# Designing a minibinder for a DUF309 protein

The target is a DUF309 domain-containing protein from Nitrososphaerota. Its binding site is mostly helical, with some strand and loop, and combines nonpolar side chains with many charged ones, especially arginines.

Target sequence: MERYMLHLKNTRYGPENSREVVYKARDLASDMNASIRVARIAKKFVELDVSVEKDDLDKLIEKLSPIGPIDNIRHVFEEEIDKEKGITDGIFYFNNERFWESHEAFEGVWKKCFGREKEVVQGIILMAVAFAHAQKDELSIGIGMLRRVLEKLGTSPSTYHSIDVDMIRTKAIEMQQENKLTTFEI

The binder is a helical miniprotein of 63 residues.

Starting sequence: LSEEDLEEMRAAARSFLDDVEDGSEEQQRRWLRYYAGFYFGEEFWREMEQLIREVLEERRRRR

Computed backbone of the complex, before any changes:
Amino acid sequence: MERYMLHLKNTRYGPENSREVVYKARDLASDMNASIRVARIAKKFVELDVSVEKDDLDKLIEKLSPIGPIDNIRHVFEEEIDKEKGITDGIFYFNNERFWESHEAFEGVWKKCFGREKEVVQGIILMAVAFAHAQKDELSIGIGMLRRVLEKLGTSPSTYHSIDVDMIRTKAIEMQQENKLTTFEI
Amino acid sequence: LSEEDLEEMRAAARSFLDDVEDGSEEQQRRWLRYYAGFYFGEEFWREMEQLIREVLEERRRRR
Repeated sequence: MERYMLHLKNTRYGPENSREVVYKARDLASDMNASIRVARIAKKFVELDVSVEKDDLDKLIEKLSPIGPIDNIRHVFEEEIDKEKGITDGIFYFNNERFWESHEAFEGVWKKCFGREKEVVQGIILMAVAFAHAQKDELSIGIGMLRRVLEKLGTSPSTYHSIDVDMIRTKAIEMQQENKLTTFEI
Repeated sequence: LSEEDLEEMRAAARSFLDDVEDGSEEQQRRWLRYYAGFYFGEEFWREMEQLIREVLEERRRRR
């Protein structure tokens, strides 16, 4: 079995429907050998984390069509990628509200870091993880993580590669004060 | 850590198990330990082990 991130077009679901969508997906695929782990709900897509035989992927997507038409598919596998590519991918996923995948890419970066750089990357990862929780109807967990984000990011540096870290600090403080999560681009 | 911090830690651990591959309890325990250490730091080792045990027991009861 292979693991895929399926992005179905979203016209009707909010994060509050995450568990409902998982159960619907499992029911629709109940006659298949497939594992459906979670649903993360973004504005434009429903993300389903699934495992299925490669040859059965198209059948699964067809079975899931009552939830939404397929928009994007990513094959999930472990590969060693350099730090620069991990940063590029982490930013791309973050800016497309693919926060679980953003955290995975930045985790690859984090493993290649030391000292203060490692703490900065960890803070960026925790910001992505907070949004991923919100996408699973776990807003209070996501908001709770903002304290950890700010602890890791500290007061410097202002930027990390192309990432405006001061803006992340500002956003995290605002979201903490407002007791809500609002996505943004890095 | 406050009691509120520990409850947030438990809730995060429950959520994280949903996001990892189905595997043996040993594999799930390794992922929970990794996540808790990443989130809070390894100095909370005893709290992490207690949380891992509680969360894995909850998951078994749901099956």

Nothing here is measured experimentally: all structures and binding effects are computational predictions. Each round edits the best design so far, called the working design, and is compared with it.

## Round 1: E8L/F38L

Q: What happens when leucine replaces both Glu8 in the binder's first helix and Phe38 in its second?

A: Predicted binding is much stronger, and both edits are kept. Glu8 only grazes target Gly144 and Arg147, whereas Leu8 settles against Ile141, Gly144 and Met145, a nonpolar patch that probably suits it better. Leu38 retains the phenylalanine's contacts with target Trp110 and Ile125 and its backbone hydrogen bond to Gln122, but gives up Leu126. The whole binder also shifts, and its Tyr39 gains a hydrogen bond to target His133. Neither edit can be credited alone.

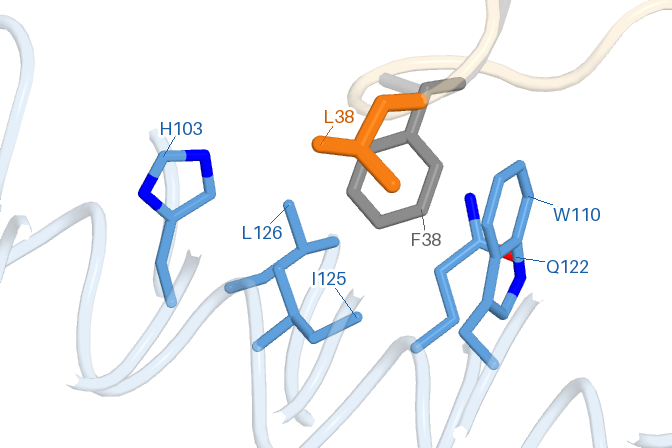
F38L, with the old side chain gray, the new one orange, and target residues including Trp110, Gln122 and Ile125 blue. These views use one predicted model apiece and draw its polar contacts as dashes; the text counts only contacts that most of the models share.

## Round 2: L8F/Y39L

Q: How does the binder fare with phenylalanine at position 8 and leucine for Tyr39 in helix 2?

A: It is a poorer predicted binder, so the working design stands. Phe8 touches the same patch as Leu8. Tyr39 lies against target Leu126, Val129, His133 and Met145 and hydrogen-bonds to His133, while Leu39 keeps only Leu126. The shorter reach and missing hydroxyl plausibly account for the loss.

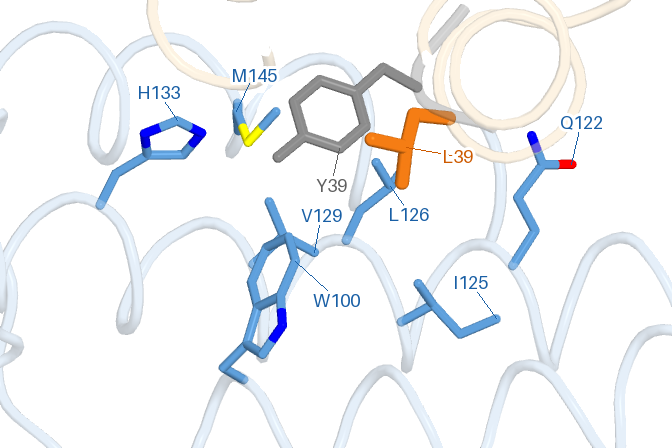
Y39L beside target Leu126, Val129, His133 and Met145.

## Round 3: L8F/F40I

Q: What if Phe8 comes with isoleucine in place of Phe40 in the binder's second helix?

A: Predicted binding is much weaker, and both edits are dropped. Phe8 again keeps the leucine's partners. Ile40 preserves the backbone hydrogen bond to target Arg148 but loses the ring's packing against it. The contacts explain little of so large a drop; isoleucine, which branches near the backbone, may sit badly in the helix, or Phe8 may crowd its patch.

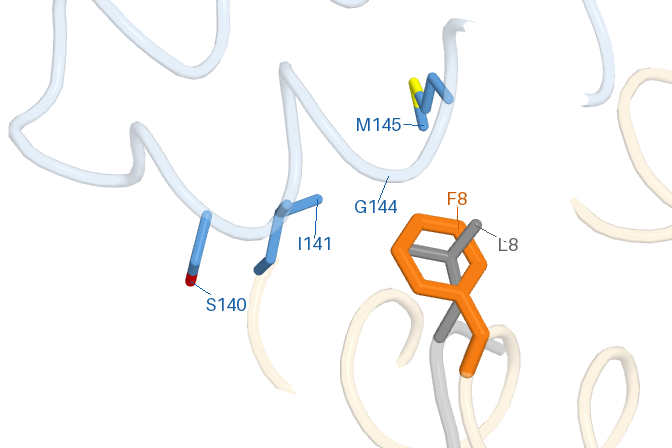
L8F beside target Ile141, Gly144 and Met145.

## Round 4: D22Q/G23E

Q: What follows from putting glutamine and glutamate into the loop between the binder's first two helices?

A: The predicted effect is positive, and both edits join the working design. Asp22 hydrogen-bonds to target Ser35; Gln22 instead rests against Arg26 and bonds to the backbone of Ile36. Where Gly23 has no lasting contact, Glu23 takes over the Ser35 bond and forms a salt bridge with target Arg37. Longer polar side chains seem to suit this positively charged edge.

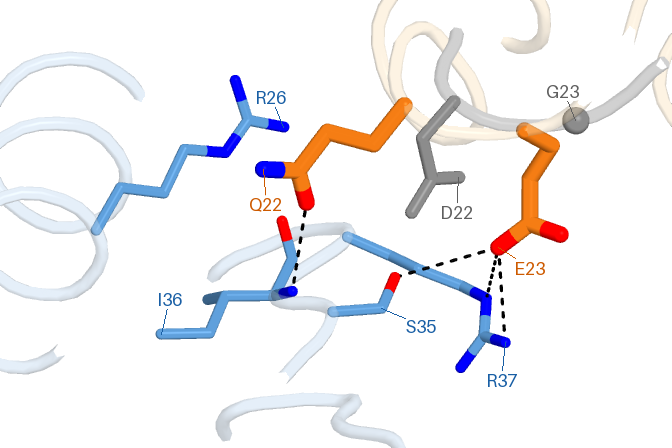
D22Q/G23E near target Arg26, Ser35, Ile36 and Arg37.

## Round 5: F16Y/Y34H

Q: Does it matter if binder Phe16 in helix 1 becomes tyrosine and Tyr34 in helix 2 becomes histidine?

A: Predicted binding is about the same, and the pair is not adopted. Tyr16 meets target Trp100 as Phe16 does. His34 keeps the tyrosine's hydrogen bond to target Glu107, though not its packing there. Each new ring appears to do much the same job.

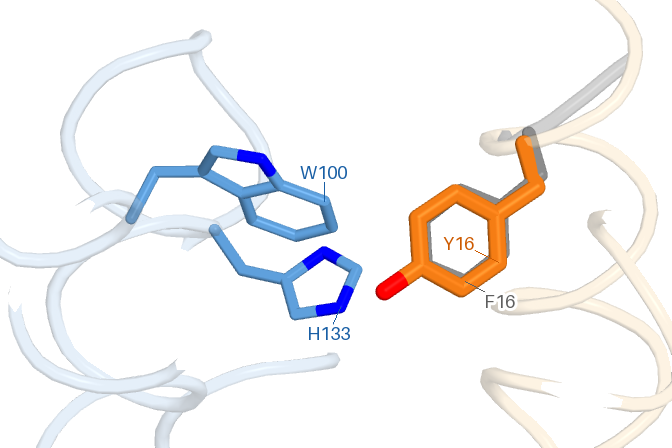
F16Y next to target Trp100 and His133.

## Round 6: W31R/Y39D

Q: What is the effect of exchanging two aromatic residues in the binder's second helix for charged ones?

A: The predicted effect is strongly negative, and neither edit stays. Trp31 lightly brushes target Arg3 and Arg37, whereas Arg31 puts a positive charge near that of Arg37. Asp39 loses the tyrosine's close fit with target Val129, His133 and Met145, along with the hydrogen bond. A short carboxylate is probably costly in such nonpolar surroundings, since it sheds water for little return.

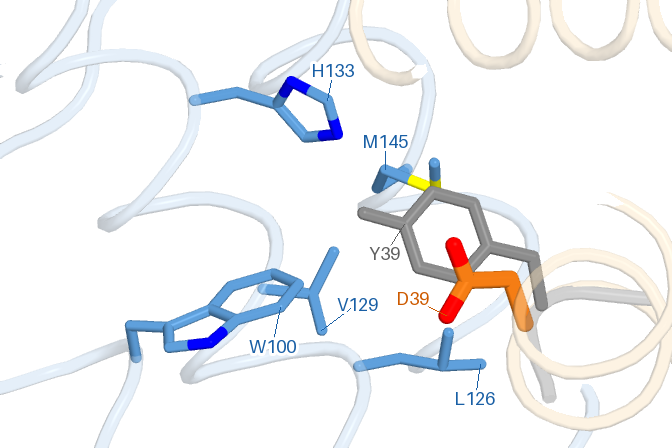
Y39D among target Leu126, Val129, His133 and Met145.

## Round 7: Y34H/W45A

Q: How does binder His34 perform alongside alanine for Trp45 in helix 3?

A: This design is more likely to bind, by the model, and both edits are carried forward. His34 maintains the hydrogen bond to target Glu107, and neither Trp45 nor Ala45 steadily touches the target. Elsewhere, binder Tyr35 gains contact with target His103, and binder Tyr39 with target Leu126. Helix 2 may be settling differently, but the edited residues' own contacts do not explain the gain.

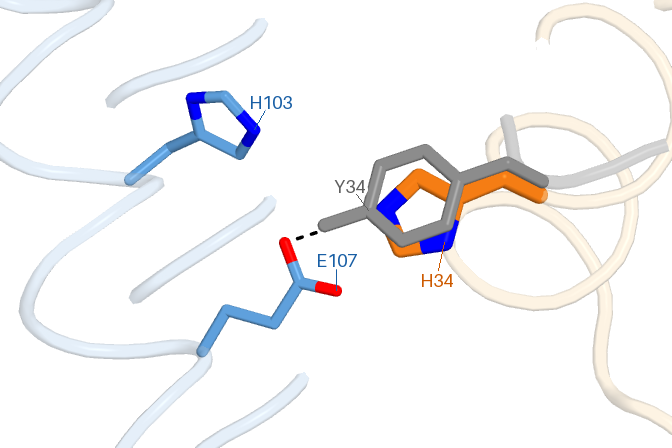
Y34H beside target His103 and Glu107.

## Round 8: W31R/Y39D

Q: What do Arg31 and Asp39 do in the updated working design?

A: Predicted binding is weaker, so the edits are set aside. Binder Trp31 now lies against target Arg3 and Arg37, and Arg31 trades that for a likely repulsion from Arg37. Asp39 holds only target Leu126, losing the tyrosine's contacts with Val129, His133 and Met145. Either edit could contribute.

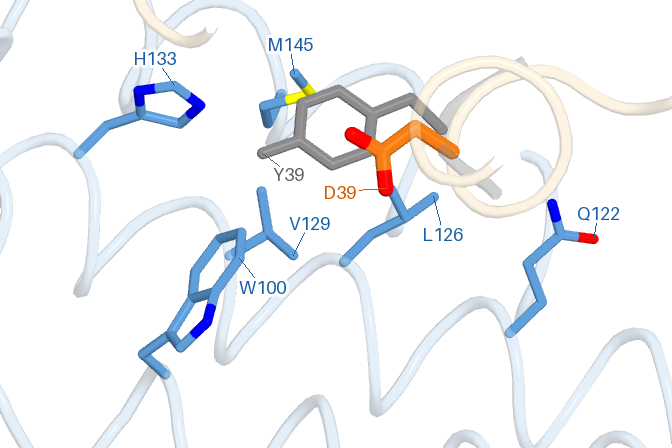
Y39D with target Gln122, Leu126, Val129, His133 and Met145.

## Round 9: E7Q/M9A

Q: What comes of changing the binder residues on either side of Leu8 to glutamine and alanine?

A: The predicted effect is neutral, and the working design is retained. Neither position has a steady target contact before or after, which probably explains the tolerance.

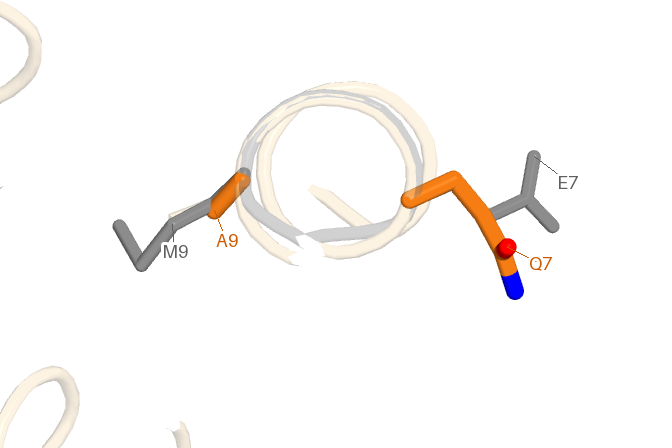
E7Q/M9A, with no target residue close enough to draw.

## Round 10: A12V/W31R

Q: What if binder Arg31 is paired with valine for Ala12 in helix 1?

A: Predicted binding hardly changes, and neither edit is kept. Val12 makes fuller contact with target Ile141 than alanine does. Arg31 again replaces the tryptophan's packing with a like charge near target Arg37. This suggests Asp39 is the main liability in rounds 6 and 8, although Val12 could be masking a cost here.

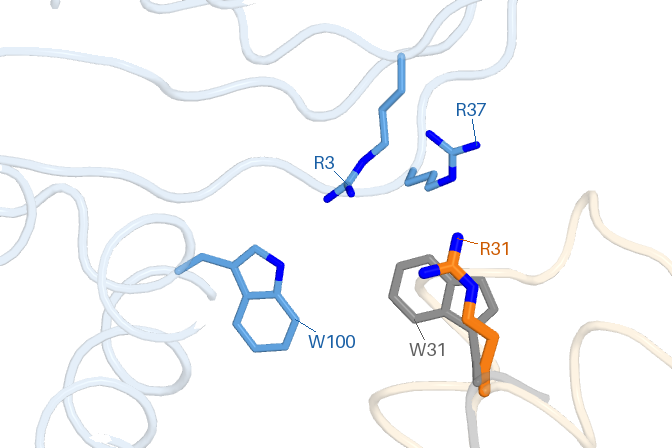
W31R near target Arg3, Arg37 and Trp100.

## Round 11: L38M/A45E

Q: How does the binder respond to methionine at position 38 and glutamate at position 45?

A: It is about as likely to bind, by the model, so Leu38 and Ala45 stay. Met38 reproduces the leucine's contacts with target Glu107, Trp110 and Ile125 and its backbone bond to Gln122, as might be expected from a similarly sized nonpolar residue. Position 45 still has no steady partner on the target.

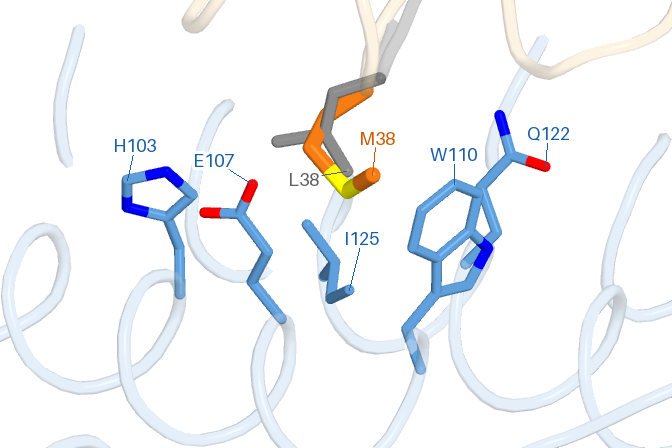
L38M among target Glu107, Trp110, Gln122 and Ile125.

## Round 12: L6R/R53D

Q: What results from adding a charge in the binder's first helix and reversing one in its third?

A: Predicted binding is essentially unchanged, and the edits are left out. Neither the old nor the new residues engage the target consistently, so their charges presumably matter little to the interface.

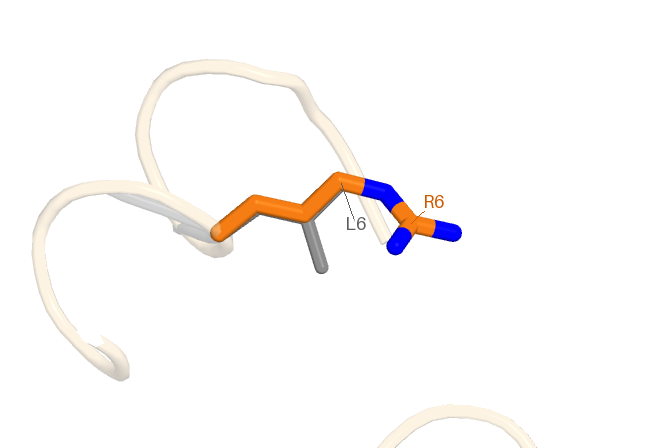
L6R, with no target residue near enough to show.

## Round 13: S2D/F40L

Q: What happens with aspartate for Ser2, near the binder's amino terminus, and leucine for Phe40?

A: The result is a comparable predicted binder, and the working design stands. Ser2 scarcely reaches target Arg147, while Asp2 forms a salt bridge with it. Leu40 keeps the backbone bond to target Arg148 but loses the ring's packing against Met145 and Arg148. The changes may cancel, or leucine may simply be adequate here.

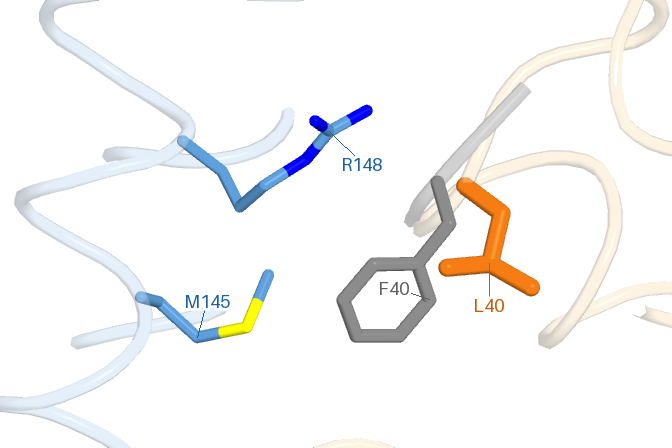
F40L beside target Met145 and Arg148.

## Round 14: F16L/D19E

Q: In the binder's first helix, what is the effect of shrinking Phe16 to leucine and lengthening Asp19 to glutamate?

A: There is little predicted effect, and neither edit is adopted. Leu16 loses most of the contact with target Trp100. Glu19 keeps the aspartate's contact with target Val38 and salt bridge to Lys136, and adds a bridge to Arg40. The extra charge pairing may offset the lost packing.

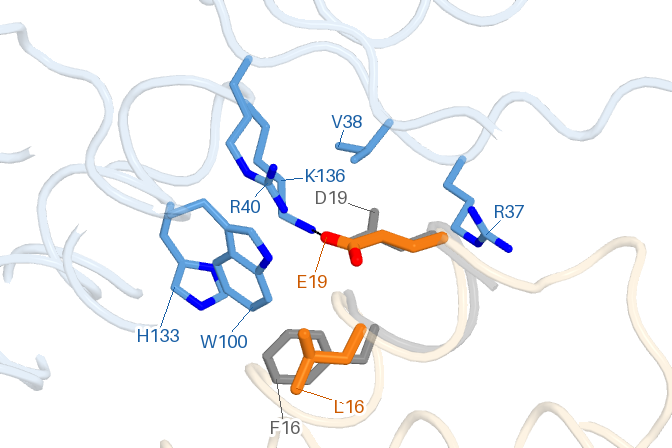
F16L/D19E near target Val38, Arg40, Trp100 and Lys136.

## Round 15: Y39R/E42M

Q: How does the design fare with arginine at binder position 39 and methionine for Glu42 in the following loop?

A: The model makes it less likely to bind, so both edits are discarded. Arg39 still reaches target Leu126, Val129 and Met145, but has neither the tyrosine's packing nor its hydrogen bond with His133. Met42 loses the glutamate's faint contact with target Trp110. Losing His133 while placing a charge among nonpolar residues seems the likelier cause.

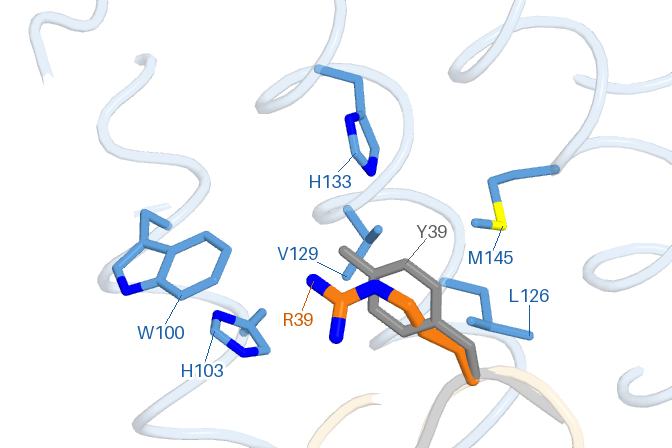
Y39R among target Leu126, Val129, His133 and Met145.

## Round 16: L8W/F40E

Q: What do tryptophan at binder position 8 and glutamate at position 40 bring?

A: They give a far poorer predicted binder and are not kept. Trp8 retains the leucine's partners and adds a hydrogen bond to the backbone of target Ile141. Glu40 loses the phenylalanine's packing against target Met145 and Arg148 and its backbone bond, and only skims Arg148 and Lys152 despite their opposite charge. That loss is a plausible cause, though the bulk of Trp8 may contribute.

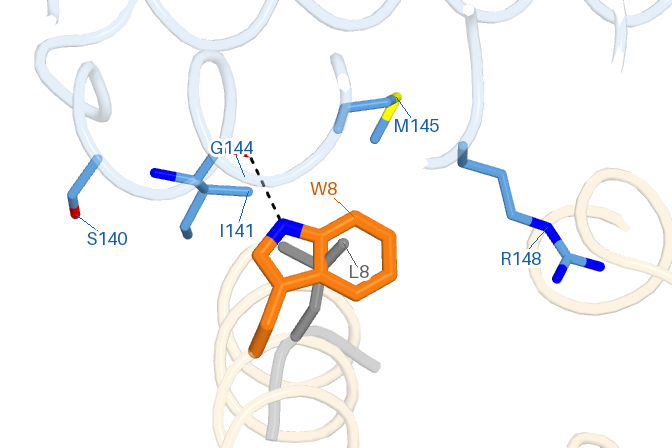
L8W beside target Ile141, Gly144, Met145 and Arg148.

## Round 17: W31Y/Y39V

Q: What happens when binder Trp31 becomes tyrosine and Tyr39 becomes valine?

A: The predicted effect is negative, leaving the working design as it is. Tyr31 loses the tryptophan's contacts with target Arg3 and Arg37. Val39 touches target Leu126 and Met145 but no longer Val129 or His133. Binder Tyr35 picks up those partners, apparently without making up the difference.

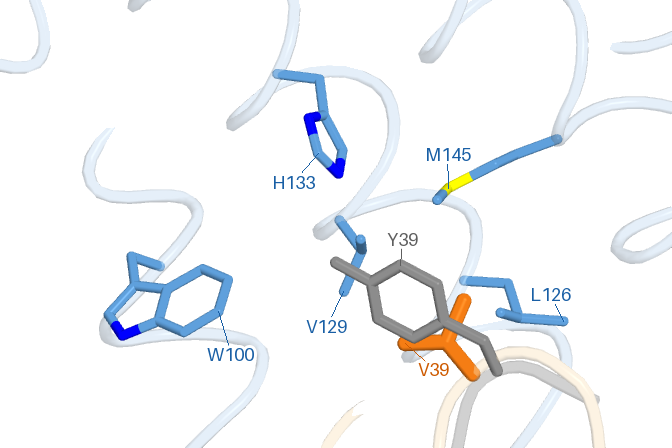
Y39V near target Leu126, Val129, His133 and Met145.

## What this target wants from a binder

The best design overall comes from round 7. It carries E8L/D22Q/G23E/Y34H/F38L/W45A and is a much better predicted binder than the start, with a confidently modelled interface.

Final sequence: LSEEDLELMRAAARSFLDDVEQESEEQQRRWLRHYAGLYFGEEFAREMEQLIREVLEERRRRR

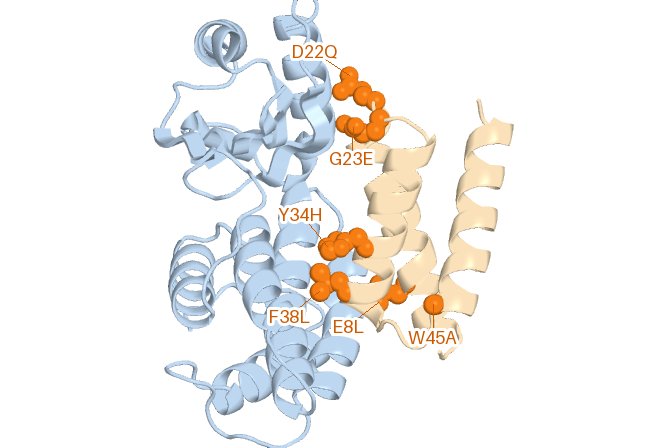
The whole final complex, with the target pale blue, the binder pale orange, and side chains that differ from the start as orange spheres.

The predictions favor a largely nonpolar core: binder Leu8 against target Ile141, Gly144 and Met145, leucine or methionine at position 38 against Trp110 and Ile125, and binder Phe40 against Met145 and Arg148. Binder Tyr39 appears especially important, combining a ring for nonpolar packing with a hydrogen bond to target His133. Every design that replaces it has weaker predicted binding.

Around that core, the predictions favor polar and acidic side chains. Binder Gln22 and Glu23 meet target Arg26, Ile36 and Arg37, while position 34 supplies a hydrogen bond to target Glu107. Binder acids at positions 4, 5, 19 and 21 pair with basic target residues.

The predictions argue against charged or smaller aliphatic residues at binder position 39, isoleucine or glutamate at 40, and possibly large rings at 8. Positions 6, 7, 9 and 53 appear tolerant. Because the edits all come in pairs, these single-position preferences remain inferences.